Student: The target is a bacterial type II toxin-antitoxin mRNA interferase toxin of the RelE/StbE family.

Target sequence: MEIKFTNKAQKQYANLPHTIQKKVDKQIVFLLQDHRHPSLNAKKYSTATGDLWQARIDKSYRLYFFIENPHYIVVSVINHPK

Starting nanobody, numbered sequentially: QVQLVETGGGLVQPGGSLRLSCAASGFTLRIIIMGWARQVPGKGLEWVSYINSDGDTYYQDSVKGRFTISRDNAKSTVYLQMNSLKPEDTAVYYCATVYWRPPEFIAKISWGQGTQVTVSS

This is the structural model for those sequences.
Amino acid sequence: MEIKFTNKAQKQYANLPHTIQKKVDKQIVFLLQDHRHPSLNAKKYSTATGDLWQARIDKSYRLYFFIENPHYIVVSVINHPK
Amino acid sequence: QVQLVETGGGLVQPGGSLRLSCAASGFTLRIIIMGWARQVPGKGLEWVSYINSDGDTYYQDSVKGRFTISRDNAKSTVYLQMNSLKPEDTAVYYCATVYWRPPEFIAKISWGQGTQVTVSS
Repeated sequence: MEIKFTNKAQKQYANLPHTIQKKVDKQIVFLLQDHRHPSLNAKKYSTATGDLWQARIDKSYRLYFFIENPHYIVVSVINHPK
Repeated sequence: QVQLVETGGGLVQPGGSLRLSCAASGFTLRIIIMGWARQVPGKGLEWVSYINSDGDTYYQDSVKGRFTISRDNAKSTVYLQMNSLKPEDTAVYYCATVYWRPPEFIAKISWGQGTQVTVSS
């Protein structure tokens, strides 16, 4: 499996504080191993267009992706306030 | 393509030490981490330790204080010093790197061949 960022997700990642980018990088390491890895706290949300997955970056930030073999397609990396 | 060559595995008694080395070639400039995962018999693959480009380290809880990861920047080589080895450390240890593959924004993992570490009386 490989991880591909959409253009939107790339821009979101580039605009993150460096400390948050490092947390995203850590979660990328676990996602490449297994999207069910406990450290991700991944949740699936079924939508009309397919299953959207959410991985936890930290208290505030989330990473959103679809599974389209052989890729995880990261579509968003955003602050998710309560 | 990144190629990873591991050395340093073997058989050791409980309480002993081993040092793993991993040399990388064909290297891309955008490394996220280099380090080791292990395949424990009867269990899945688990991260043991890795080091990022800033020098920040990760250790799984079971190896903290016993294992030390280090990097030789000049040689594109990482080392894992394993001290106070226990039977539960018995596994195949794989060197791994996670990196960004240009020109697209794609993250990829590459694995070494694996080296057996056996801790037994």

Tutor: Every structure and binding outcome here is a computational prediction, not an assay result.

Student: The first design changes the binder's aspartate 56 to serine, tyrosine 58 to leucine and isoleucine 109 to alanine. The originals respectively pair with target Lys22, graze Phe30 and rest on Leu32. What happens?

Tutor: Computed binding goes down sharply, and no reliable pose emerges. Losing a salt bridge and nonpolar surface together may be responsible. The starting nanobody remains the current lead.

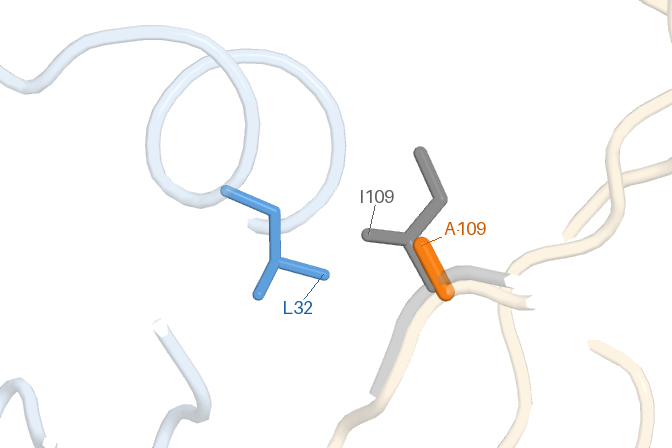
Isoleucine 109 to alanine near target Leu32, with the old side chain gray, the new orange and target residues blue. These views use one predicted model apiece and draw its polar contacts as dashes; the text follows the consensus of the predictions, so the two can differ.

Student: What about isoleucine 32 to valine, valine 98 to leucine and isoleucine 106 to asparagine? On the target, the first touches Asp25, the second Val29 and Leu32, the third Glu2 and Lys4.

Tutor: This is a far poorer predicted binder. Without a trustworthy pose, contacts cannot explain why.

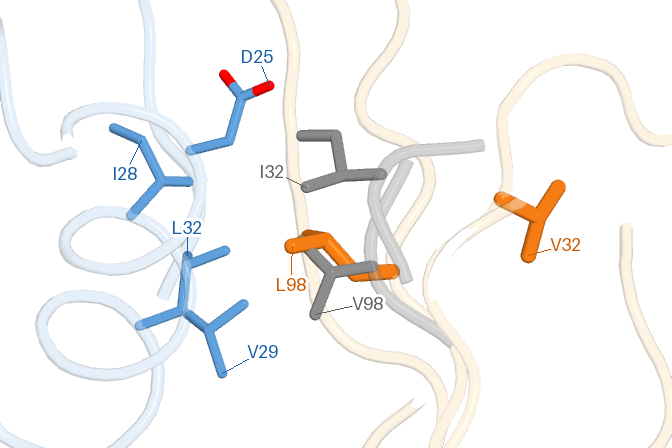
Valine 98 to leucine and isoleucine 32 to valine near target Asp25, Val29 and Leu32.

Student: Next come isoleucine 33 to valine, asparagine 52 to aspartate and aspartate 54 to glutamate. The originals respectively touch target Val29, brush Lys22 and hydrogen-bond to His18.

Tutor: The design is predicted to bind better and becomes the current lead. Binder Val33 and Glu54 preserve the old contacts, Asp52 and Glu54 form salt bridges with target Lys22, and binder Tyr58 settles against target Phe30. Surrounding the positive lysine with carboxylates plausibly helps.

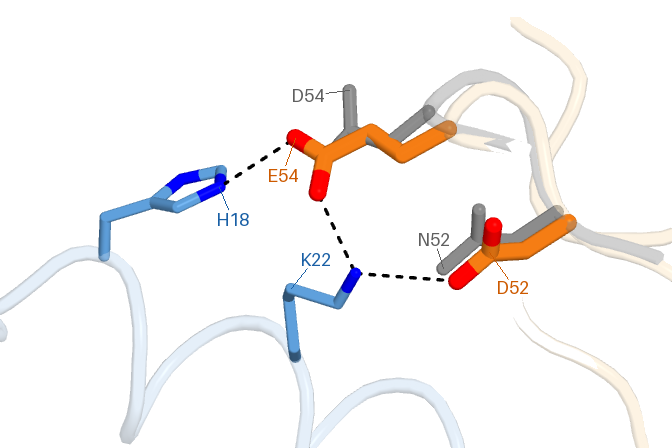
Aspartate 54 to glutamate and asparagine 52 to aspartate near target His18 and Lys22.

Student: And phenylalanine 105 to asparagine with lysine 108 to arginine? The phenylalanine touches target Phe5, Gln10 and Tyr13, while the lysine pairs with target Glu2.

Tutor: Computed binding goes up, so both carry forward. Binder Asn105 retains a backbone hydrogen bond with target Phe5 but packs only against Gln10, and binder Arg108 keeps the salt bridge. The ring seems dispensable, though these contacts do not explain the gain.

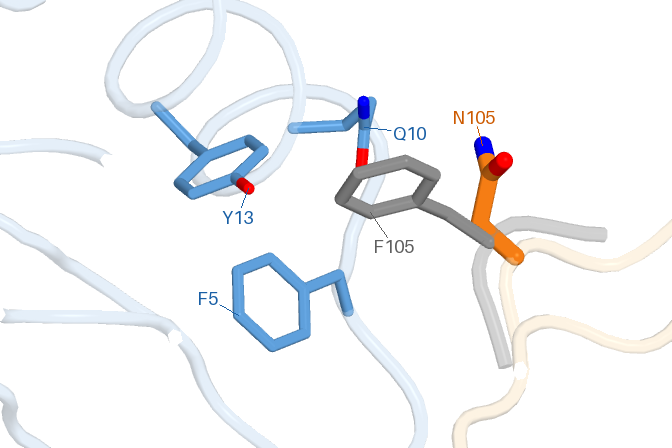
Phenylalanine 105 to asparagine near target Phe5, Gln10 and Tyr13.

Student: How about valine 98 to leucine, isoleucine 106 to valine and alanine 107 to leucine? The valine touches target Val29 and Leu32, the isoleucine Glu2 and Lys4, and the alanine bonds backbone to backbone with Ile3.

Tutor: It comes out far behind in the prediction. Binder Leu107 packs against target Ile3, Phe5 and Ile28, but Leu98 and Val106 only skim the target, and binder Val33 and Trp47 lose contacts. Added bulk may prop the surfaces apart.

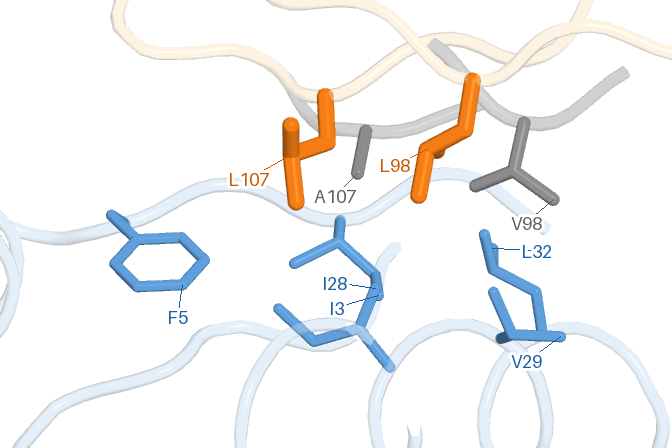
Alanine 107 to leucine and valine 98 to leucine near target Phe5, Ile28 and Val29.

Student: Then arginine 101 to aspartate, alanine 107 to isoleucine and isoleucine 109 to alanine? The originals pair with target Glu2, bond to Ile3 and graze Leu32, respectively.

Tutor: Together they are predicted to be very harmful. Binder Ile107 reaches target Phe5 and Ile28, but positions 101 and 109 disengage, and binder Val98 and Trp100 lose some packing. Aspartate probably suits the negative target Glu2 poorly.

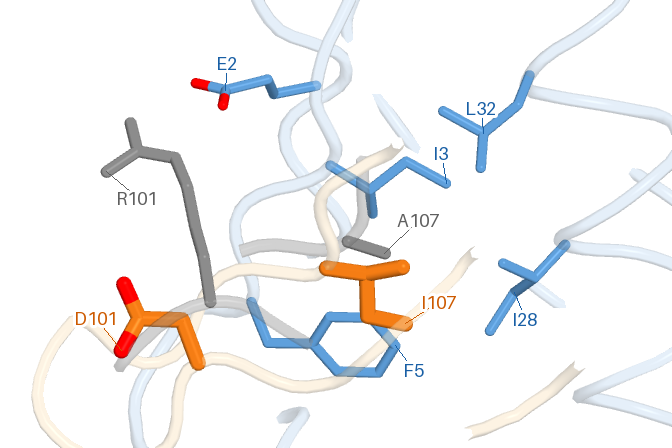
Alanine 107 to isoleucine and arginine 101 to aspartate near target Glu2, Phe5 and Ile28.

Student: What of valine 33 to isoleucine, aspartate 56 to alanine and isoleucine 109 to leucine? Their target partners are Val29, Lys22 and, faintly, Leu32.

Tutor: The set is predicted to be harmless but no better, so the current lead stays. Binder Ile33 holds target Val29, Leu109 leans on target Leu32, and Ala56 loses its salt bridge. The binder's neighboring acids may suffice for the lysine.

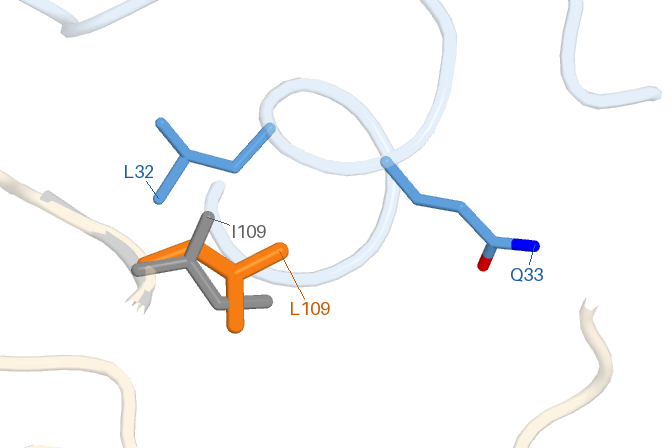
Isoleucine 109 to leucine near target Leu32 and Gln33.

Student: Now tyrosine 58 to tryptophan, glutamate 104 to arginine and isoleucine 109 to serine. The tyrosine rests on target Phe30, the glutamate brushes Lys4 and Phe5, and the isoleucine grazes Leu32.

Tutor: This comes out ahead in the prediction and becomes the current lead. Binder Trp58 lies against target Phe30, Arg104 has no stable partner, and Ser109 still grazes target Leu32. The broader ring may cover the phenylalanine better, although its contribution is not isolated.

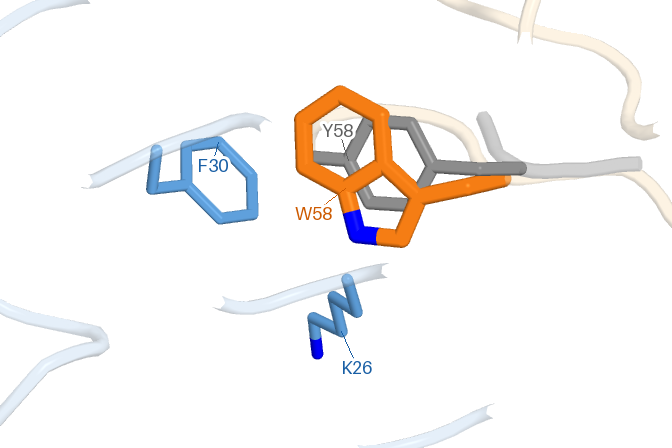
Tyrosine 58 to tryptophan near target Lys26 and Phe30.

Student: What follows from arginine 101 to aspartate, isoleucine 106 to valine and alanine 107 to isoleucine? The arginine now only brushes target Glu2, the isoleucine touches Glu2 and Lys4, and the alanine bonds to Ile3.

Tutor: Computed binding goes down. Binder Val106 keeps its partners, Ile107 meets target Phe5 and Ile28, and binder Arg104 pairs with target Glu2. However, binder Trp100 loses target Tyr13 and Ile28, which may outweigh those gains.

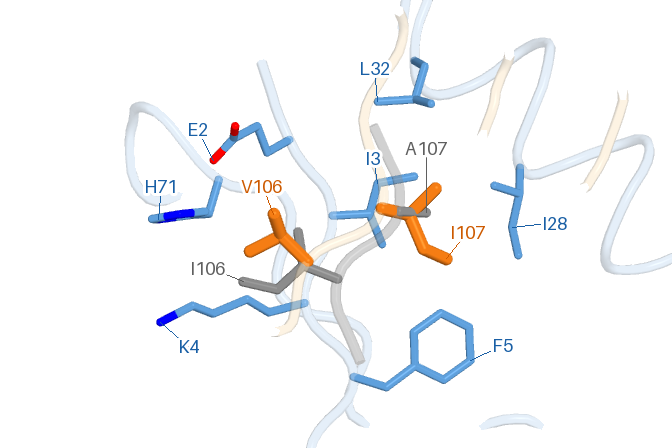
Alanine 107 to isoleucine and isoleucine 106 to valine near target Glu2, Lys4, Phe5 and Ile28.

Student: And arginine 30 to isoleucine, tryptophan 100 to tyrosine and alanine 107 to isoleucine? The arginine has no lasting contact, the tryptophan sits against target Phe5, Tyr13 and Ile28, and the alanine bonds to Ile3.

Tutor: That design is predicted to bind worse. Binder Ile107 again reaches target Phe5 and Ile28, but neither Ile30 nor Tyr100 engages the target steadily. Tyrosine may be too small to span the tryptophan's nonpolar patch.

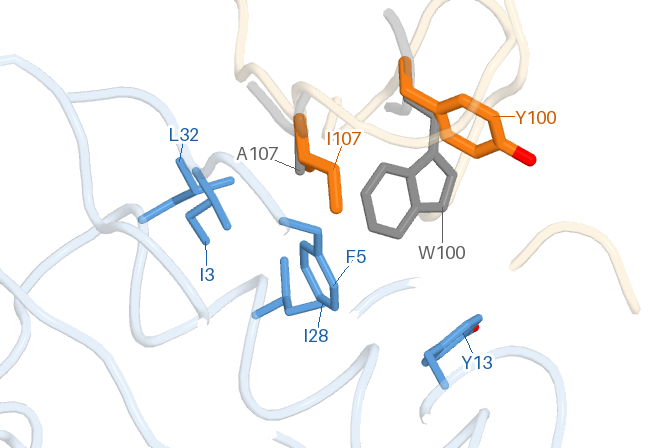
Alanine 107 to isoleucine and tryptophan 100 to tyrosine near target Phe5, Tyr13 and Ile28.

Student: How do isoleucine 32 to leucine, valine 33 to alanine and serine 109 to methionine fare? The originals meet target Asp25, Val29 and, lightly, Leu32.

Tutor: They make a much poorer predicted binder. The leucine adds target Ile28 and the methionine packs against Leu32, but the alanine scarcely reaches Val29. Uncovering that hydrophobic valine may cost more than the added contacts return.

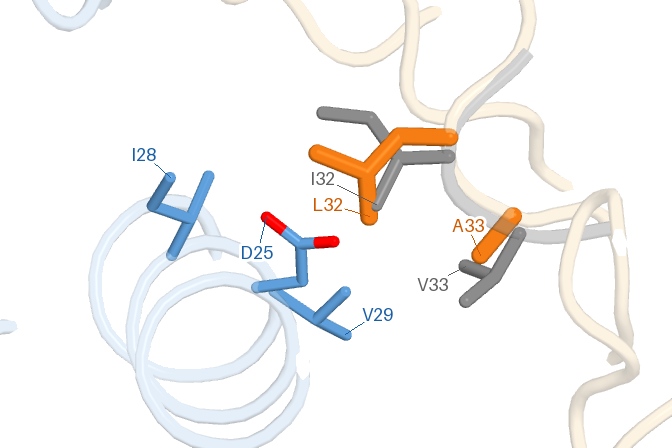
Isoleucine 32 to leucine and valine 33 to alanine near target Asp25, Ile28 and Val29.

Student: Consider aspartate 52 to glutamine, tryptophan 58 to isoleucine and alanine 107 to glutamate. Their target partners are Lys22, Phe30 and the Ile3 backbone.

Tutor: Computed binding goes down steeply, leaving no dependable pose. Possible causes include the lost charge pair, the missing ring and an acid placed beside nonpolar target residues.

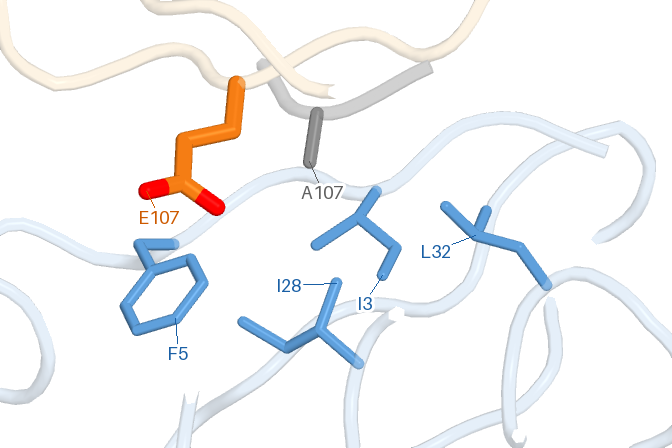
Alanine 107 to glutamate near target Ile3, Phe5, Ile28 and Leu32.

Student: What about aspartate 56 to tryptophan, arginine 101 to histidine and alanine 107 to valine? The originals respectively pair with target Lys22, brush Glu2 and bond to Ile3.

Tutor: The combination is predicted to be harmful. Binder Trp56 and His101 find no steady partners. Binder Val107 gains target Ile28 while binder Trp100 loses it, suggesting competition for that surface.

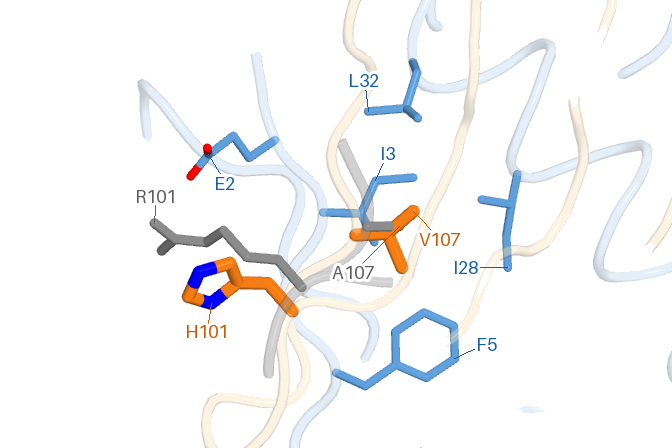
Alanine 107 to valine and arginine 101 to histidine near target Glu2, Ile3 and Ile28.

Student: And just arginine 101 to aspartate with isoleucine 106 to valine? The arginine grazes target Glu2, and the isoleucine lies on Glu2 and Lys4.

Tutor: It is predicted to bind far worse. Binder Asp101 disengages, Val106 adds target Ile3, binder Arg104 pairs with target Glu2, and binder Trp100 loses target Tyr13. Charge repulsion or shifted packing could contribute. This pair loses less when binder Ile107 accompanies it, so extra bulk there is not always detrimental.

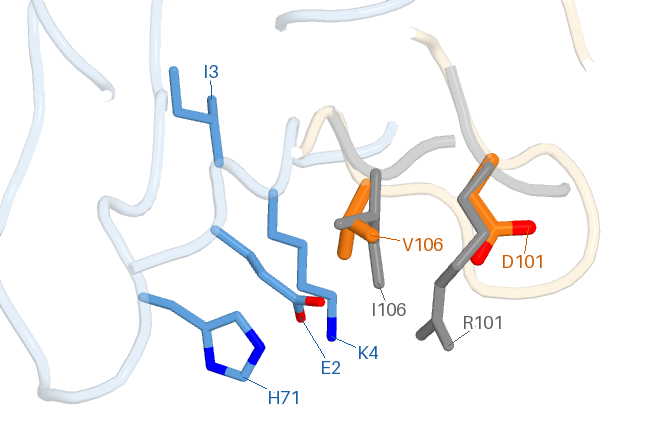
Isoleucine 106 to valine and arginine 101 to aspartate near target Glu2, Ile3 and Lys4.

Student: Then tryptophan 100 to tyrosine with isoleucine 106 to valine? The tryptophan covers target Phe5, Tyr13 and Ile28, the isoleucine Glu2 and Lys4.

Tutor: This lands far behind in the prediction. The tyrosine hydrogen-bonds to target Asp25 and touches Ile28 but misses both aromatics, and the valine loses target Lys4. A new polar bond apparently cannot make up for that packing.

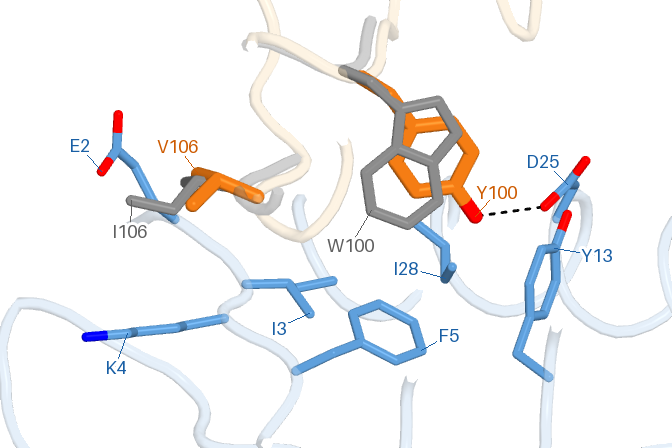
Tryptophan 100 to tyrosine and isoleucine 106 to valine near target Lys4, Phe5, Tyr13 and Asp25.

Student: What about glutamate 54 to glutamine and aspartate 56 to phenylalanine? Both acids pair with target Lys22, and the glutamate also hydrogen-bonds to target His18.

Tutor: Computed binding is about unchanged, and the current lead stays. The glutamine only brushes target His18, the phenylalanine lies along Lys22, and binder Trp58 gains target Lys26. Packing against the lysines' hydrocarbon stems may offset the lost salt bridges.

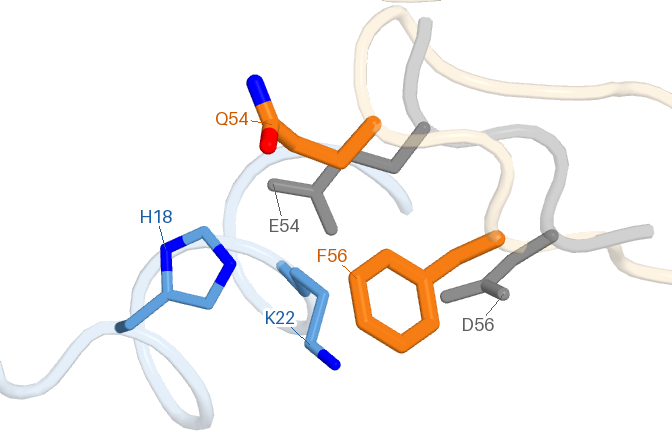
Glutamate 54 to glutamine and aspartate 56 to phenylalanine near target His18 and Lys22.

Student: Which design is best overall?

Tutor: The eighth, predicted to bind far better than the start. It carries Val33, Asp52, Glu54, Trp58, Arg104, Asn105, Arg108 and Ser109.

Final sequence: QVQLVETGGGLVQPGGSLRLSCAASGFTLRIIVMGWARQVPGKGLEWVSYIDSEGDTWYQDSVKGRFTISRDNAKSTVYLQMNSLKPEDTAVYYCATVYWRPPRNIARSSWGQGTQVTVSS

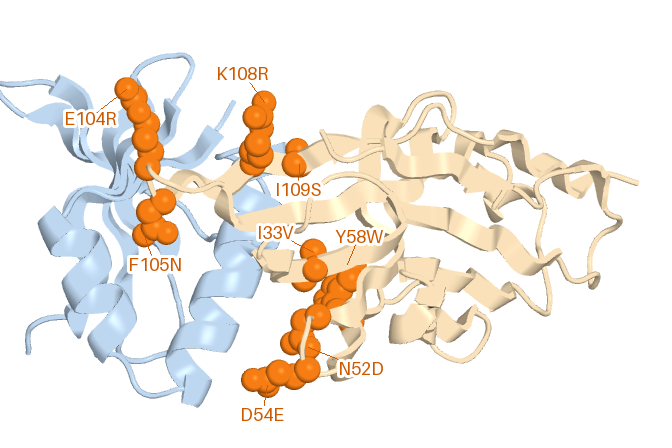
The final complex, with the target pale blue, the binder pale orange and side chains differing from the start as orange spheres.

Student: So what does this target want from a binder?

Tutor: The predictions favor a nonpolar center: binder Trp100 against target Phe5, Tyr13 and Ile28, and binder Val33, Trp47, Tyr50 and Val98 around target Val29, with a large aromatic at binder position 58 on target Phe30. They favor acids around target Lys22, though those at binder positions 54 and 56 seem replaceable while Asp52 remains. Along the target's strand, they favor binder Ile106 over target Glu2 and Lys4, a backbone bond from position 107 to target Ile3, and a positive residue at 108 facing target Glu2.

Designs that shrink binder Trp100 or Ile106, enlarge Val98, put alanine at 33, or place an acid at 101 or 107 all fall behind in the predictions. Because those replacements come in groups, each warning is an inference.